# Fitting a minibinder to pyridoxamine 5'-phosphate oxidase

Let's begin with the surface our binder covers on pyridoxamine 5'-phosphate oxidase from Halobacteria. On one side is a helix crowded with acidic side chains, with more acids on a nearby strand. On the other, a helix runs into a loop rich in proline and phenylalanine.

Here is the target: MDDVEYVYTTGVPENELEELLDEQGHGTLALADGNDAYAVPLNYHYDGSRFVIRMSDEPGSTKVEYAETTDTATFVVYEFDEETTSSWSVMIRGRIDRLPQEEQNEYTDTRLNELFPPFRLFDEAVPEVEMVLYELEPIEITGRRTID

And here is our starting binder, 84 residues long: SLVLESLEELTEENREKAKKAIRELIERLKAGERSRSKLKEIIRTIPYDSQPTKVVKKYMIWLIKYRQVDYTIEKLEKILEILN

The two are predicted to dock like this:
């Protein structure tokens, strides 16, 4: 009996990667301190060349410590659509660095509300917990998606 | 704001495509459509070709994905009003 259905994946063309990344706004950032791995779900803004990632800036924060220590980082962005049983994933390997303070100062509360989930449109900005912005500069981006 | 600037910078052609997609989205949402894939397909009728258009499409997608339906309809109606 051979009723096994296999779901296959294929590479995502580079011209489609940007649109997928714009449609999503959250992913999982993997960091390392030597052989000690740490992963955290985060929100991001992708501008076509780099990712801006927002982290809380609490004293002793594990994600901030690992972001400052890691040699490279991996960011995973994916979506699974239960209605169509289709999925896609993008893996970004790159360097993560704190944004320079002058650049961080350009991110007003209104701008942050428009760039990151769960974002707000046309509403008055609501102050958030103190945040620090990191950039992830890609070294390698690979995308995969299910074949219809 | 970035969304207002992008709305002002749309070409006439992309403005009309956005208005058509937004009207269809509002109609479908009011009629009870909740499938993200079907709603995204409507948004994908707007080309992914320029920075202003990319911003508008992103916000329409994010309204569908991240906000409650009443909020989404309200904001889509406001965007449509700005484009008219």
């Amino acid at each position: 009996m051979d009723d096994v259905e296999y779901v296959y994946t294929t590479g995502v063309p580079e011209n489609e990667l940007e649109e997928l990344l714009d449609e999503q706004g959250h992913g999982t950032l993997a960091l390392a301190d030597g052989n000690d791995a740490y992963a955290v779900p985060l929100n991001y803004h992708y501008d076509g060349s780099r990712f801006v990632i927002r982290m809380s800036d609490e004293p002793g924060s594990t994600k901030v410590e690992y972001a400052e220590t890691t040699d490279t980082a991996t960011f995973v962005v994916y979506e699974f659509d239960e209605e169509t049983t289709s999925s896609w994933s993008v893996m970004i390997r790159g360097r993560i660095d704190r944004l320079p303070q002058e650049e961080q100062n350009e991110y007003t509360d209104t701008r942050l509300n428009e760039l990151f989930p769960p974002f707000r449109l046309f509403d008055e900005a609501v102050p958030e917990v103190e945040m620090v912005l990191y950039e992830l500069e890609p070294i390698e981006i690979t995308g995969r998606r299910t074949i219809d | 704001s970035l969304v207002l600037e992008s709305l002002e910078e749309l070409t006439e052609e992309n403005r009309e495509k956005a208005k058509k997609a937004i009207r269809e989205l509002i109609e479908r949402l009011k009629a009870g459509e909740r499938s993200r894939s079907k709603l995204k397909e409507i948004i994908r009728t707007i080309p992914y070709d320029s920075q202003p258009t990319k911003v508008v499409k992103k916000y329409m997608i994010w309204l569908i994905k991240y906000r409650q339906v009443d909020y989404t309809i309200e904001k889509l109606e406001k965007i449509l009003e700005i484009l008219n």

None of these binders has been made or tested; every structure and outcome is computed. Each round mutates the best design so far, which I call the baseline. Mutated residues always belong to the binder, and the partners they touch belong to the target.

## The binder's fourth helix and its neighbours

Round one changes Val55 to Leu and Arg67 to Gly. Val55, in the fourth helix, has no lasting contact. Arg67, in the following loop, hydrogen-bonds to the backbone of Pro118 and Phe119 but sits near the target's Arg120. Against the baseline, the pair likely wins on predicted binding, so we keep both. Leu55 grazes Leu115, Gly67 has no partner, and the binder's Lys58 gains a salt bridge to Asp22. Relieving repulsion between the arginines may help, though we can't separate the mutations.

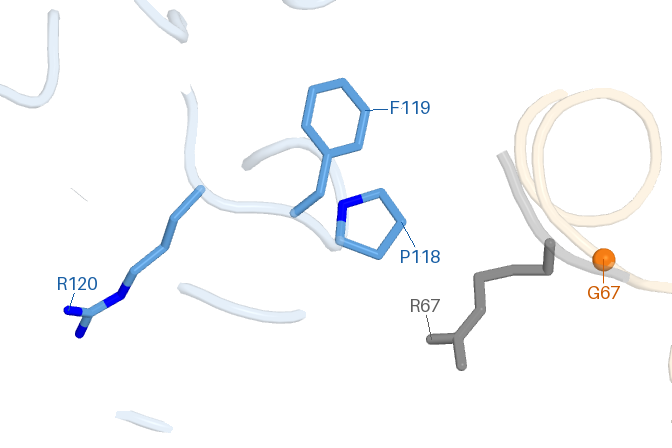
Arg67 to Gly beside target Pro118, Phe119 and Arg120, with the old side chain gray, the new residue orange and target residues blue. Dashes in these pictures mark polar contacts in a single prediction; the text counts only contacts that most of the models share.

Round two tries Ile61 to Val and Tyr66 to His, both in the fourth helix. Ile61 rests against Glu23, and Tyr66 against Pro118 and Phe119. My guess from the modelling is that these leave binding about unchanged, and the baseline stays. Val61 still reaches Glu23, while His66 loses contact. The binder shifts, and new packing against Phe119 and Leu121 perhaps offsets the losses.

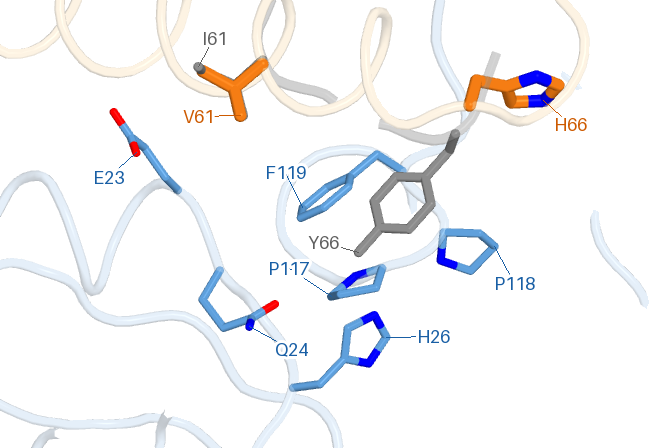
Tyr66 to His and Ile61 to Val, with target Glu23, His26, Pro118 and Phe119.

Round three changes Ser37 to Asn, in the third helix, and Ile61 to Tyr. Ser37 hydrogen-bonds to Asp81, and Ile61 leans on Glu23. The pair strengthens predicted binding to the target and joins the baseline. Asn37 only brushes Asp81 and Thr84, whereas Tyr61 lies across Glu19 and Glu23 and hydrogen-bonds to Glu19. A broad ring plausibly suits the glutamates' carbon stems, although either mutation could contribute.

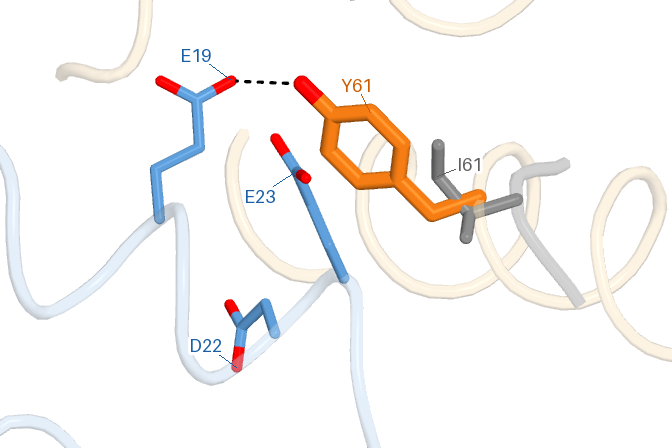
Ile61 to Tyr, with target Glu19, Asp22 and Glu23.

Round four takes Gln51 to Phe and Lys65 to Arg, at opposite ends of the fourth helix. Gln51 skims Glu18 and Asp47; Lys65 hydrogen-bonds to Gln24 and pairs with Glu79. Seemingly, the variant's computed affinity is about the same as the baseline's, so neither is kept. Phe51 finds no partner. Arg65 preserves lysine's interactions and adds a bond to Glu23's backbone, so it probably does much the same job.

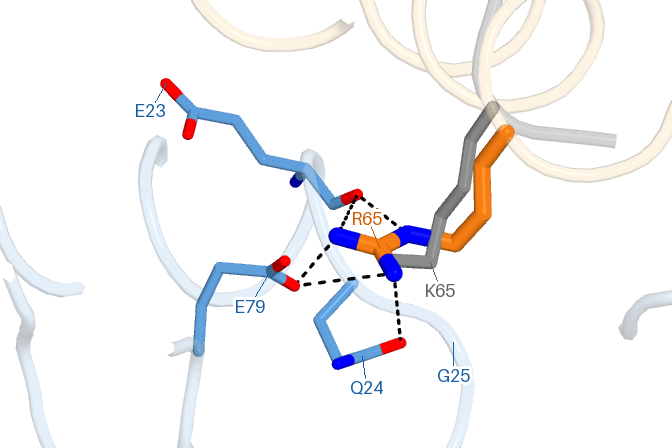
Lys65 to Arg, with target Glu23, Gln24, Gly25 and Glu79.

Round five combines Tyr61 to Arg, Trp62 to Tyr and Ile82 to Ala. Tyr61 covers Glu19 and Glu23. Trp62 spans the site, bonding to the backbone of Asp22 and Gln24 while touching Leu115, Phe116, Pro117 and Phe119. Ile82, in the fifth helix, meets Phe122. What these do, basically, is sharply reduce predicted binding, and we discard them. The model can't place this variant reliably, so contacts can't tell us why.

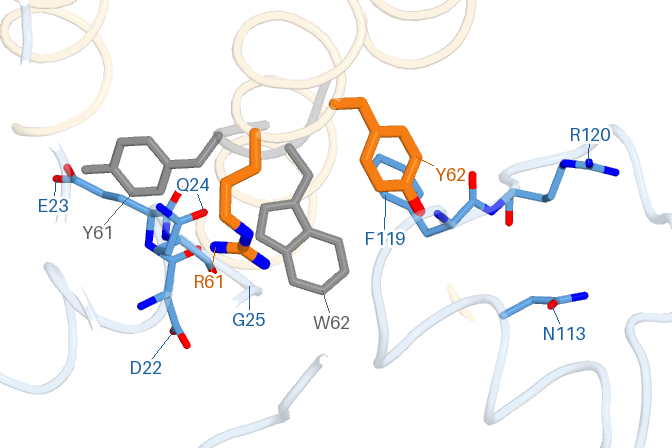
Trp62 to Tyr and Tyr61 to Arg, overlaid on the baseline's pose near target Asp22, Glu23, Gln24 and Phe119.

## Along the target's acidic helix

Round six pairs Tyr61 to Arg with Lys75 to Gln. Tyr61 sits on its glutamates, and Lys75, in the fifth helix, touches Phe122. Against the baseline, this pair likely loses heavily on predicted binding and is dropped. Gln75 lets go of the target, yet Arg61 makes salt bridges to Glu19 and Asp22. Matching charges evidently isn't enough; exposed salt bridges may be a poor exchange for ring packing.

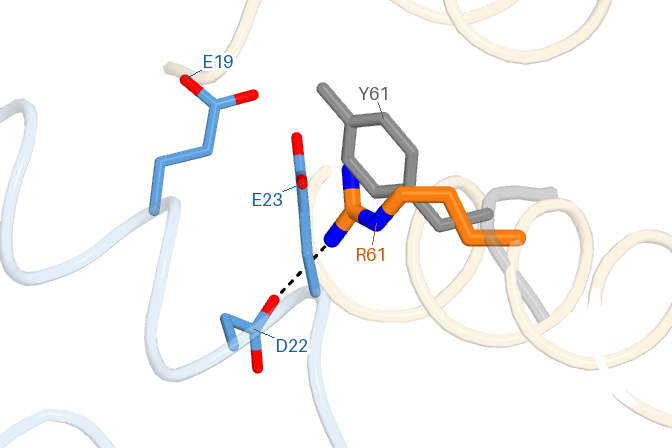
Tyr61 to Arg, with target Glu19, Asp22 and Glu23.

Round seven tries Lys40 to Arg and Tyr61 to Phe. From the third helix, Lys40 forms salt bridges with Glu23 and Glu79, while Tyr61 hydrogen-bonds to Glu19. My guess is that these leave modelled binding essentially unchanged, so the baseline holds. Arg40 retains only the Glu79 bridge, and Phe61 still covers Glu19 and Glu23. That suggests the ring matters more than its hydroxyl.

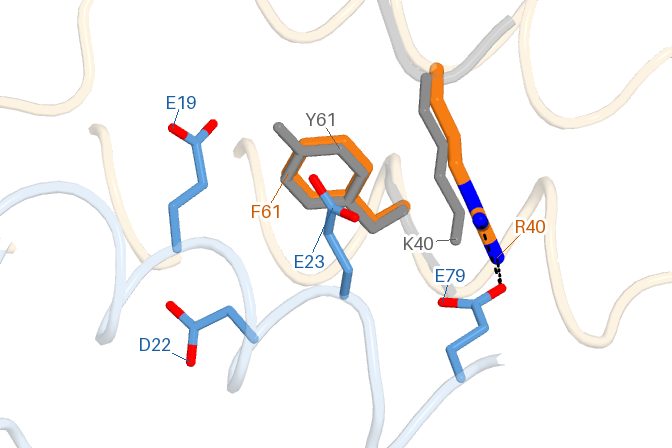
Tyr61 to Phe and Lys40 to Arg, with target Glu19, Glu23 and Glu79.

Round eight brings Tyr48 to Lys, Tyr61 to His and Lys75 to Tyr. Tyr48, in a loop, lies against Glu18 and Glu19 and hydrogen-bonds to Asp22. Tyr61 shares Glu19, and Lys75 meets Phe122. The trio greatly weakens predicted binding to the target and is set aside. No dependable arrangement emerges, so I can only suspect the removal of both tyrosines facing the acidic helix.

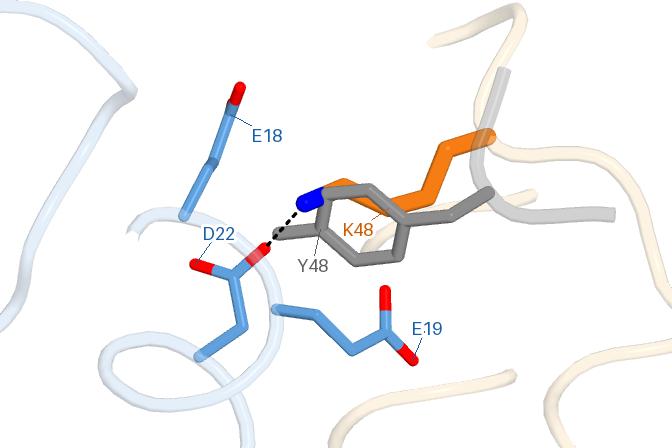
Tyr48 to Lys, with target Glu18, Glu19 and Asp22.

## Around the target's Glu114 and hydrophobic loop

Round nine changes Leu2 to Pro, Lys54 to Met and Trp62 to His. Leu2, in the first helix, touches Arg111 and Leu115 and bonds through its backbone to Glu114. Lys54 pairs with Glu18, and Trp62 spans the site. Seemingly, the variant's computed affinity is far lower than the baseline's, and we leave it behind. Its placement is uncertain. Proline lacks a backbone hydrogen to donate, methionine lacks charge and histidine is smaller than tryptophan, so any could be responsible.

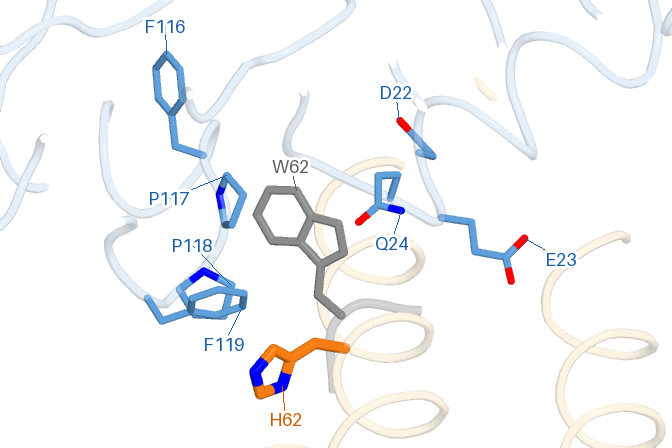
Trp62 to His, with target Asp22, Gln24, Phe116, Pro117 and Phe119.

Round ten tries Leu2 to Ile and Lys75 to Gln. Leu2 lies against Arg111 and Leu115, and Lys75 against Phe122. What this does, basically, is leave predicted binding about as it was, so neither is adopted. Ile2 keeps the backbone bond to Glu114 and packs there instead, while Gln75 again has no partner. Losing Lys75 thus looks tolerable, which points to Arg61 as the trouble in round six.

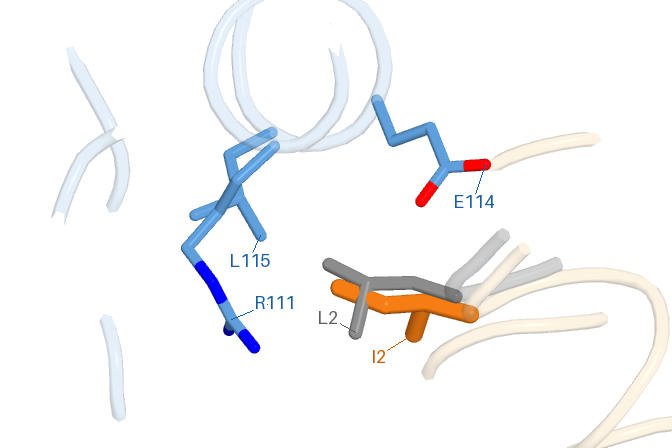
Leu2 to Ile, with target Arg111, Glu114 and Leu115.

Round eleven changes Lys58 to Asn and Tyr59 to Arg, midway along the fourth helix. Lys58 touches Asp22 and hydrogen-bonds to His45 and Leu115's backbone; Tyr59 nestles against Glu114, Phe119 and Leu121. Against the baseline, the pair likely loses by a wide margin on predicted binding, so it goes. Asn58 bonds only to Asp22's backbone, Arg59 keeps most of tyrosine's contacts, and the binder's Ser1 releases Glu114. Asparagine may be too short, or arginine ill suited to these greasy neighbours.

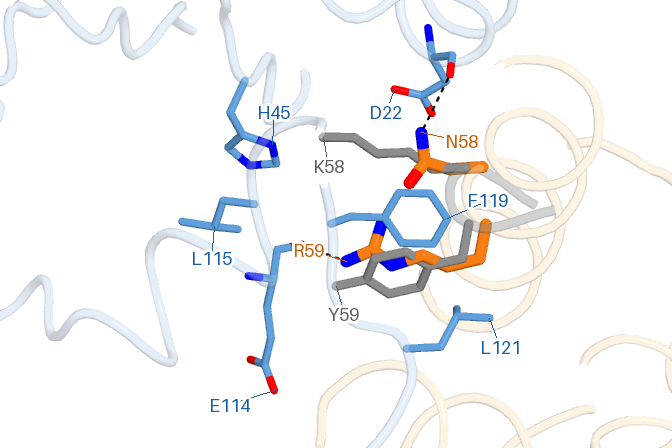
Tyr59 to Arg and Lys58 to Asn, with target Asp22, His45, Glu114 and Phe119.

Round twelve takes Tyr71 to Phe and Lys78 to Arg, both in the fifth helix. Tyr71 just reaches Arg120 and Leu121, and Lys78 rests on Phe122. My guess is that these leave computed binding roughly unchanged, and the baseline stands. Neither replacement holds a contact, suggesting that this edge contributes little.

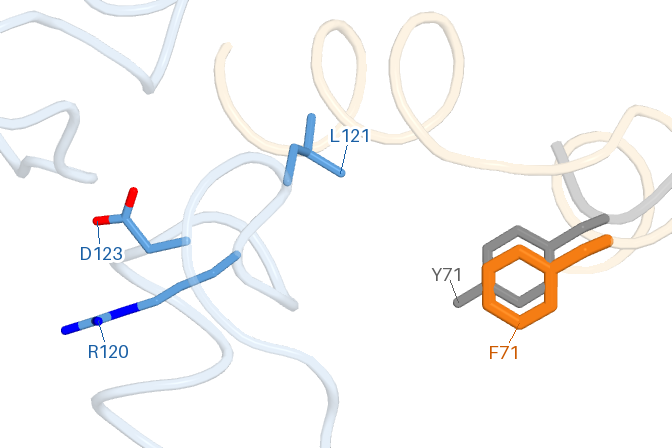
Tyr71 to Phe, with target Arg120, Leu121 and Asp123.

## From the target's Glu23 out to the rim

Round thirteen combines Lys40 to Ala with Tyr61 to Phe. Lys40 bridges Glu23 and Glu79, and Tyr61 covers Glu19 and Glu23. The pair weakens predicted binding to the target and isn't kept. Phe61 preserves the packing, but Ala40 reaches nothing. Since Phe61 is tolerated in round seven, the likely cost is shortening residue 40.

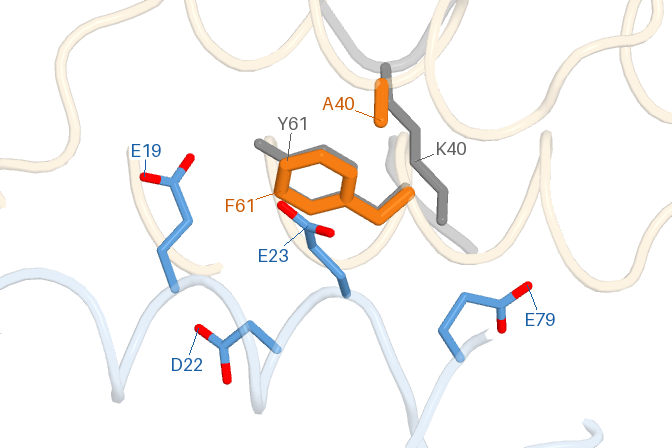
Tyr61 to Phe and Lys40 to Ala, with target Glu19, Glu23 and Glu79.

Round fourteen changes Lys40 to Phe, Trp62 to Tyr and Lys65 to Arg. Both lysines pair with Glu79, and Trp62 reaches from Asp22 to the hydrophobic loop. Seemingly, this variant's predicted affinity is higher than the baseline's, and we carry all three forward. Phe40 lies on Glu23, Tyr62 fits against Gly25 and Pro117, and Arg65 engages Gln24, Glu79 and Glu23's backbone. The binder's Arg36 also picks up Glu79, perhaps standing in for Lys40. Arg65 has appeared in a tie and Tyr62 in a heavy loss, so I credit only the combination.

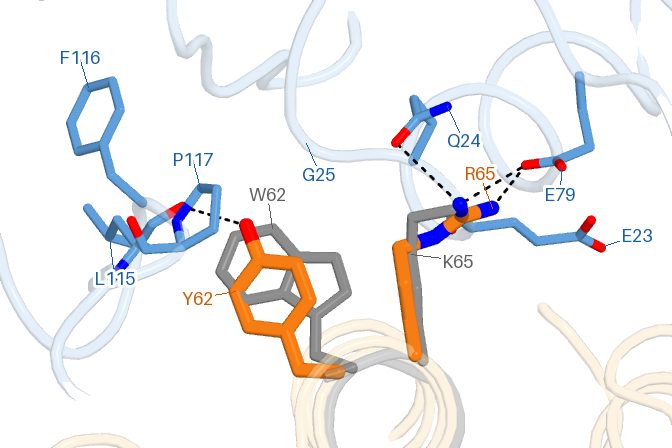
Trp62 to Tyr and Lys65 to Arg, with target Gln24, Gly25, Glu79 and Pro117.

Round fifteen tries Lys38 to Leu, Gly67 to Met and Tyr71 to Gln. Lys38 grazes Glu83, Gly67 has no partner, and Tyr71 skims Arg120 and Leu121. What these do, basically, is leave expected binding much as it was, so the baseline remains. Leu38 brushes Glu83, Met67 brushes Phe119 and Gln71 makes no lasting contact. These rim contacts are probably too light to matter.

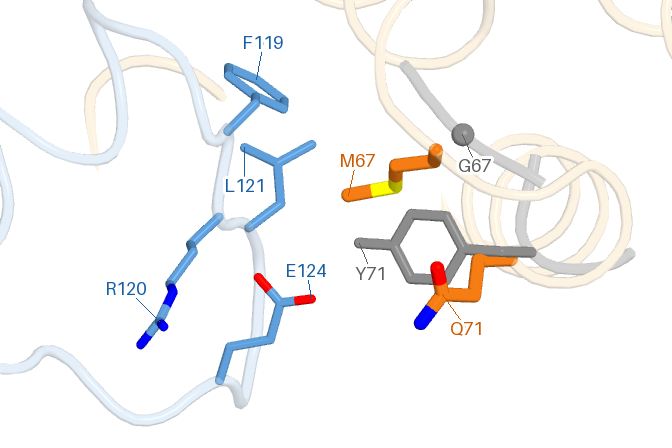
Tyr71 to Gln and Gly67 to Met, with target Phe119, Arg120 and Leu121.

Round sixteen changes Lys57 to Arg and Tyr61 to Asp. From the fourth helix, Lys57 forms a salt bridge with Glu19, which Tyr61 also holds. Against the baseline, the pair likely loses badly on predicted binding and is rejected. There is no trustworthy placement to inspect, but aspartate removes the ring and would put negative charge among the target's acids.

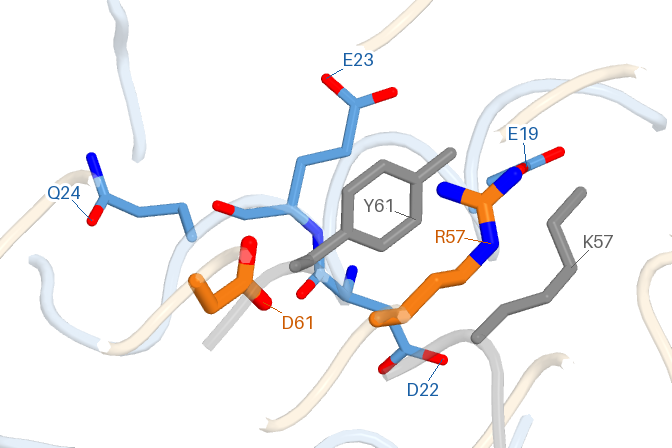
Tyr61 to Asp and Lys57 to Arg, overlaid on the baseline's pose near target Glu19, Asp22 and Glu23.

## The interface as a whole

The best design comes from round fourteen and is predicted to bind far better than the start. It carries Asn37, Phe40, Leu55, Tyr61, Tyr62, Arg65 and Gly67.

Here is its sequence: SLVLESLEELTEENREKAKKAIRELIERLKAGERSRNKLFEIIRTIPYDSQPTKLVKKYMYYLIRYGQVDYTIEKLEKILEILN

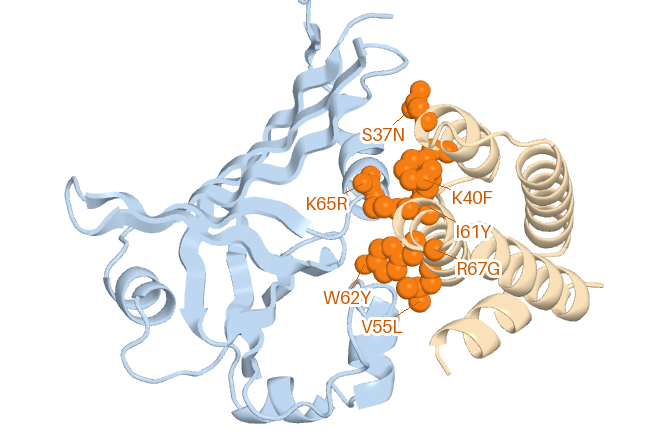
The final complex, with the target pale blue, the binder pale orange and side chains that differ from the start as orange spheres.

So what does this target want? The predictions favor an interface built on the binder's fourth helix, mixing aromatic rings with long positive side chains. They favor Tyr or Phe at binder position 61, over the target's Glu19 and Glu23, and keeping the binder's Tyr48 and Tyr59. Position 62 takes Trp, or Tyr alongside Phe40 and Arg65. Position 40 seems to need reach more than charge, and position 65 suits Lys or Arg facing the target's Gln24 and Glu79.

Around that core, the binder's Arg36, Arg44, Lys54 and Lys57 pair with target acids, and its Lys58 reaches across to His45 and Leu115. Binder positions 71 and 78 look forgiving.

The predictions lean against Arg or Asp at binder position 61, Ala at 40 and, more tentatively, positive charge beside the target's Arg120. These are inferences from grouped mutations, but they share a lesson: even on this acidic surface, every variant that trades an interface tyrosine for a charged residue is predicted to bind far worse.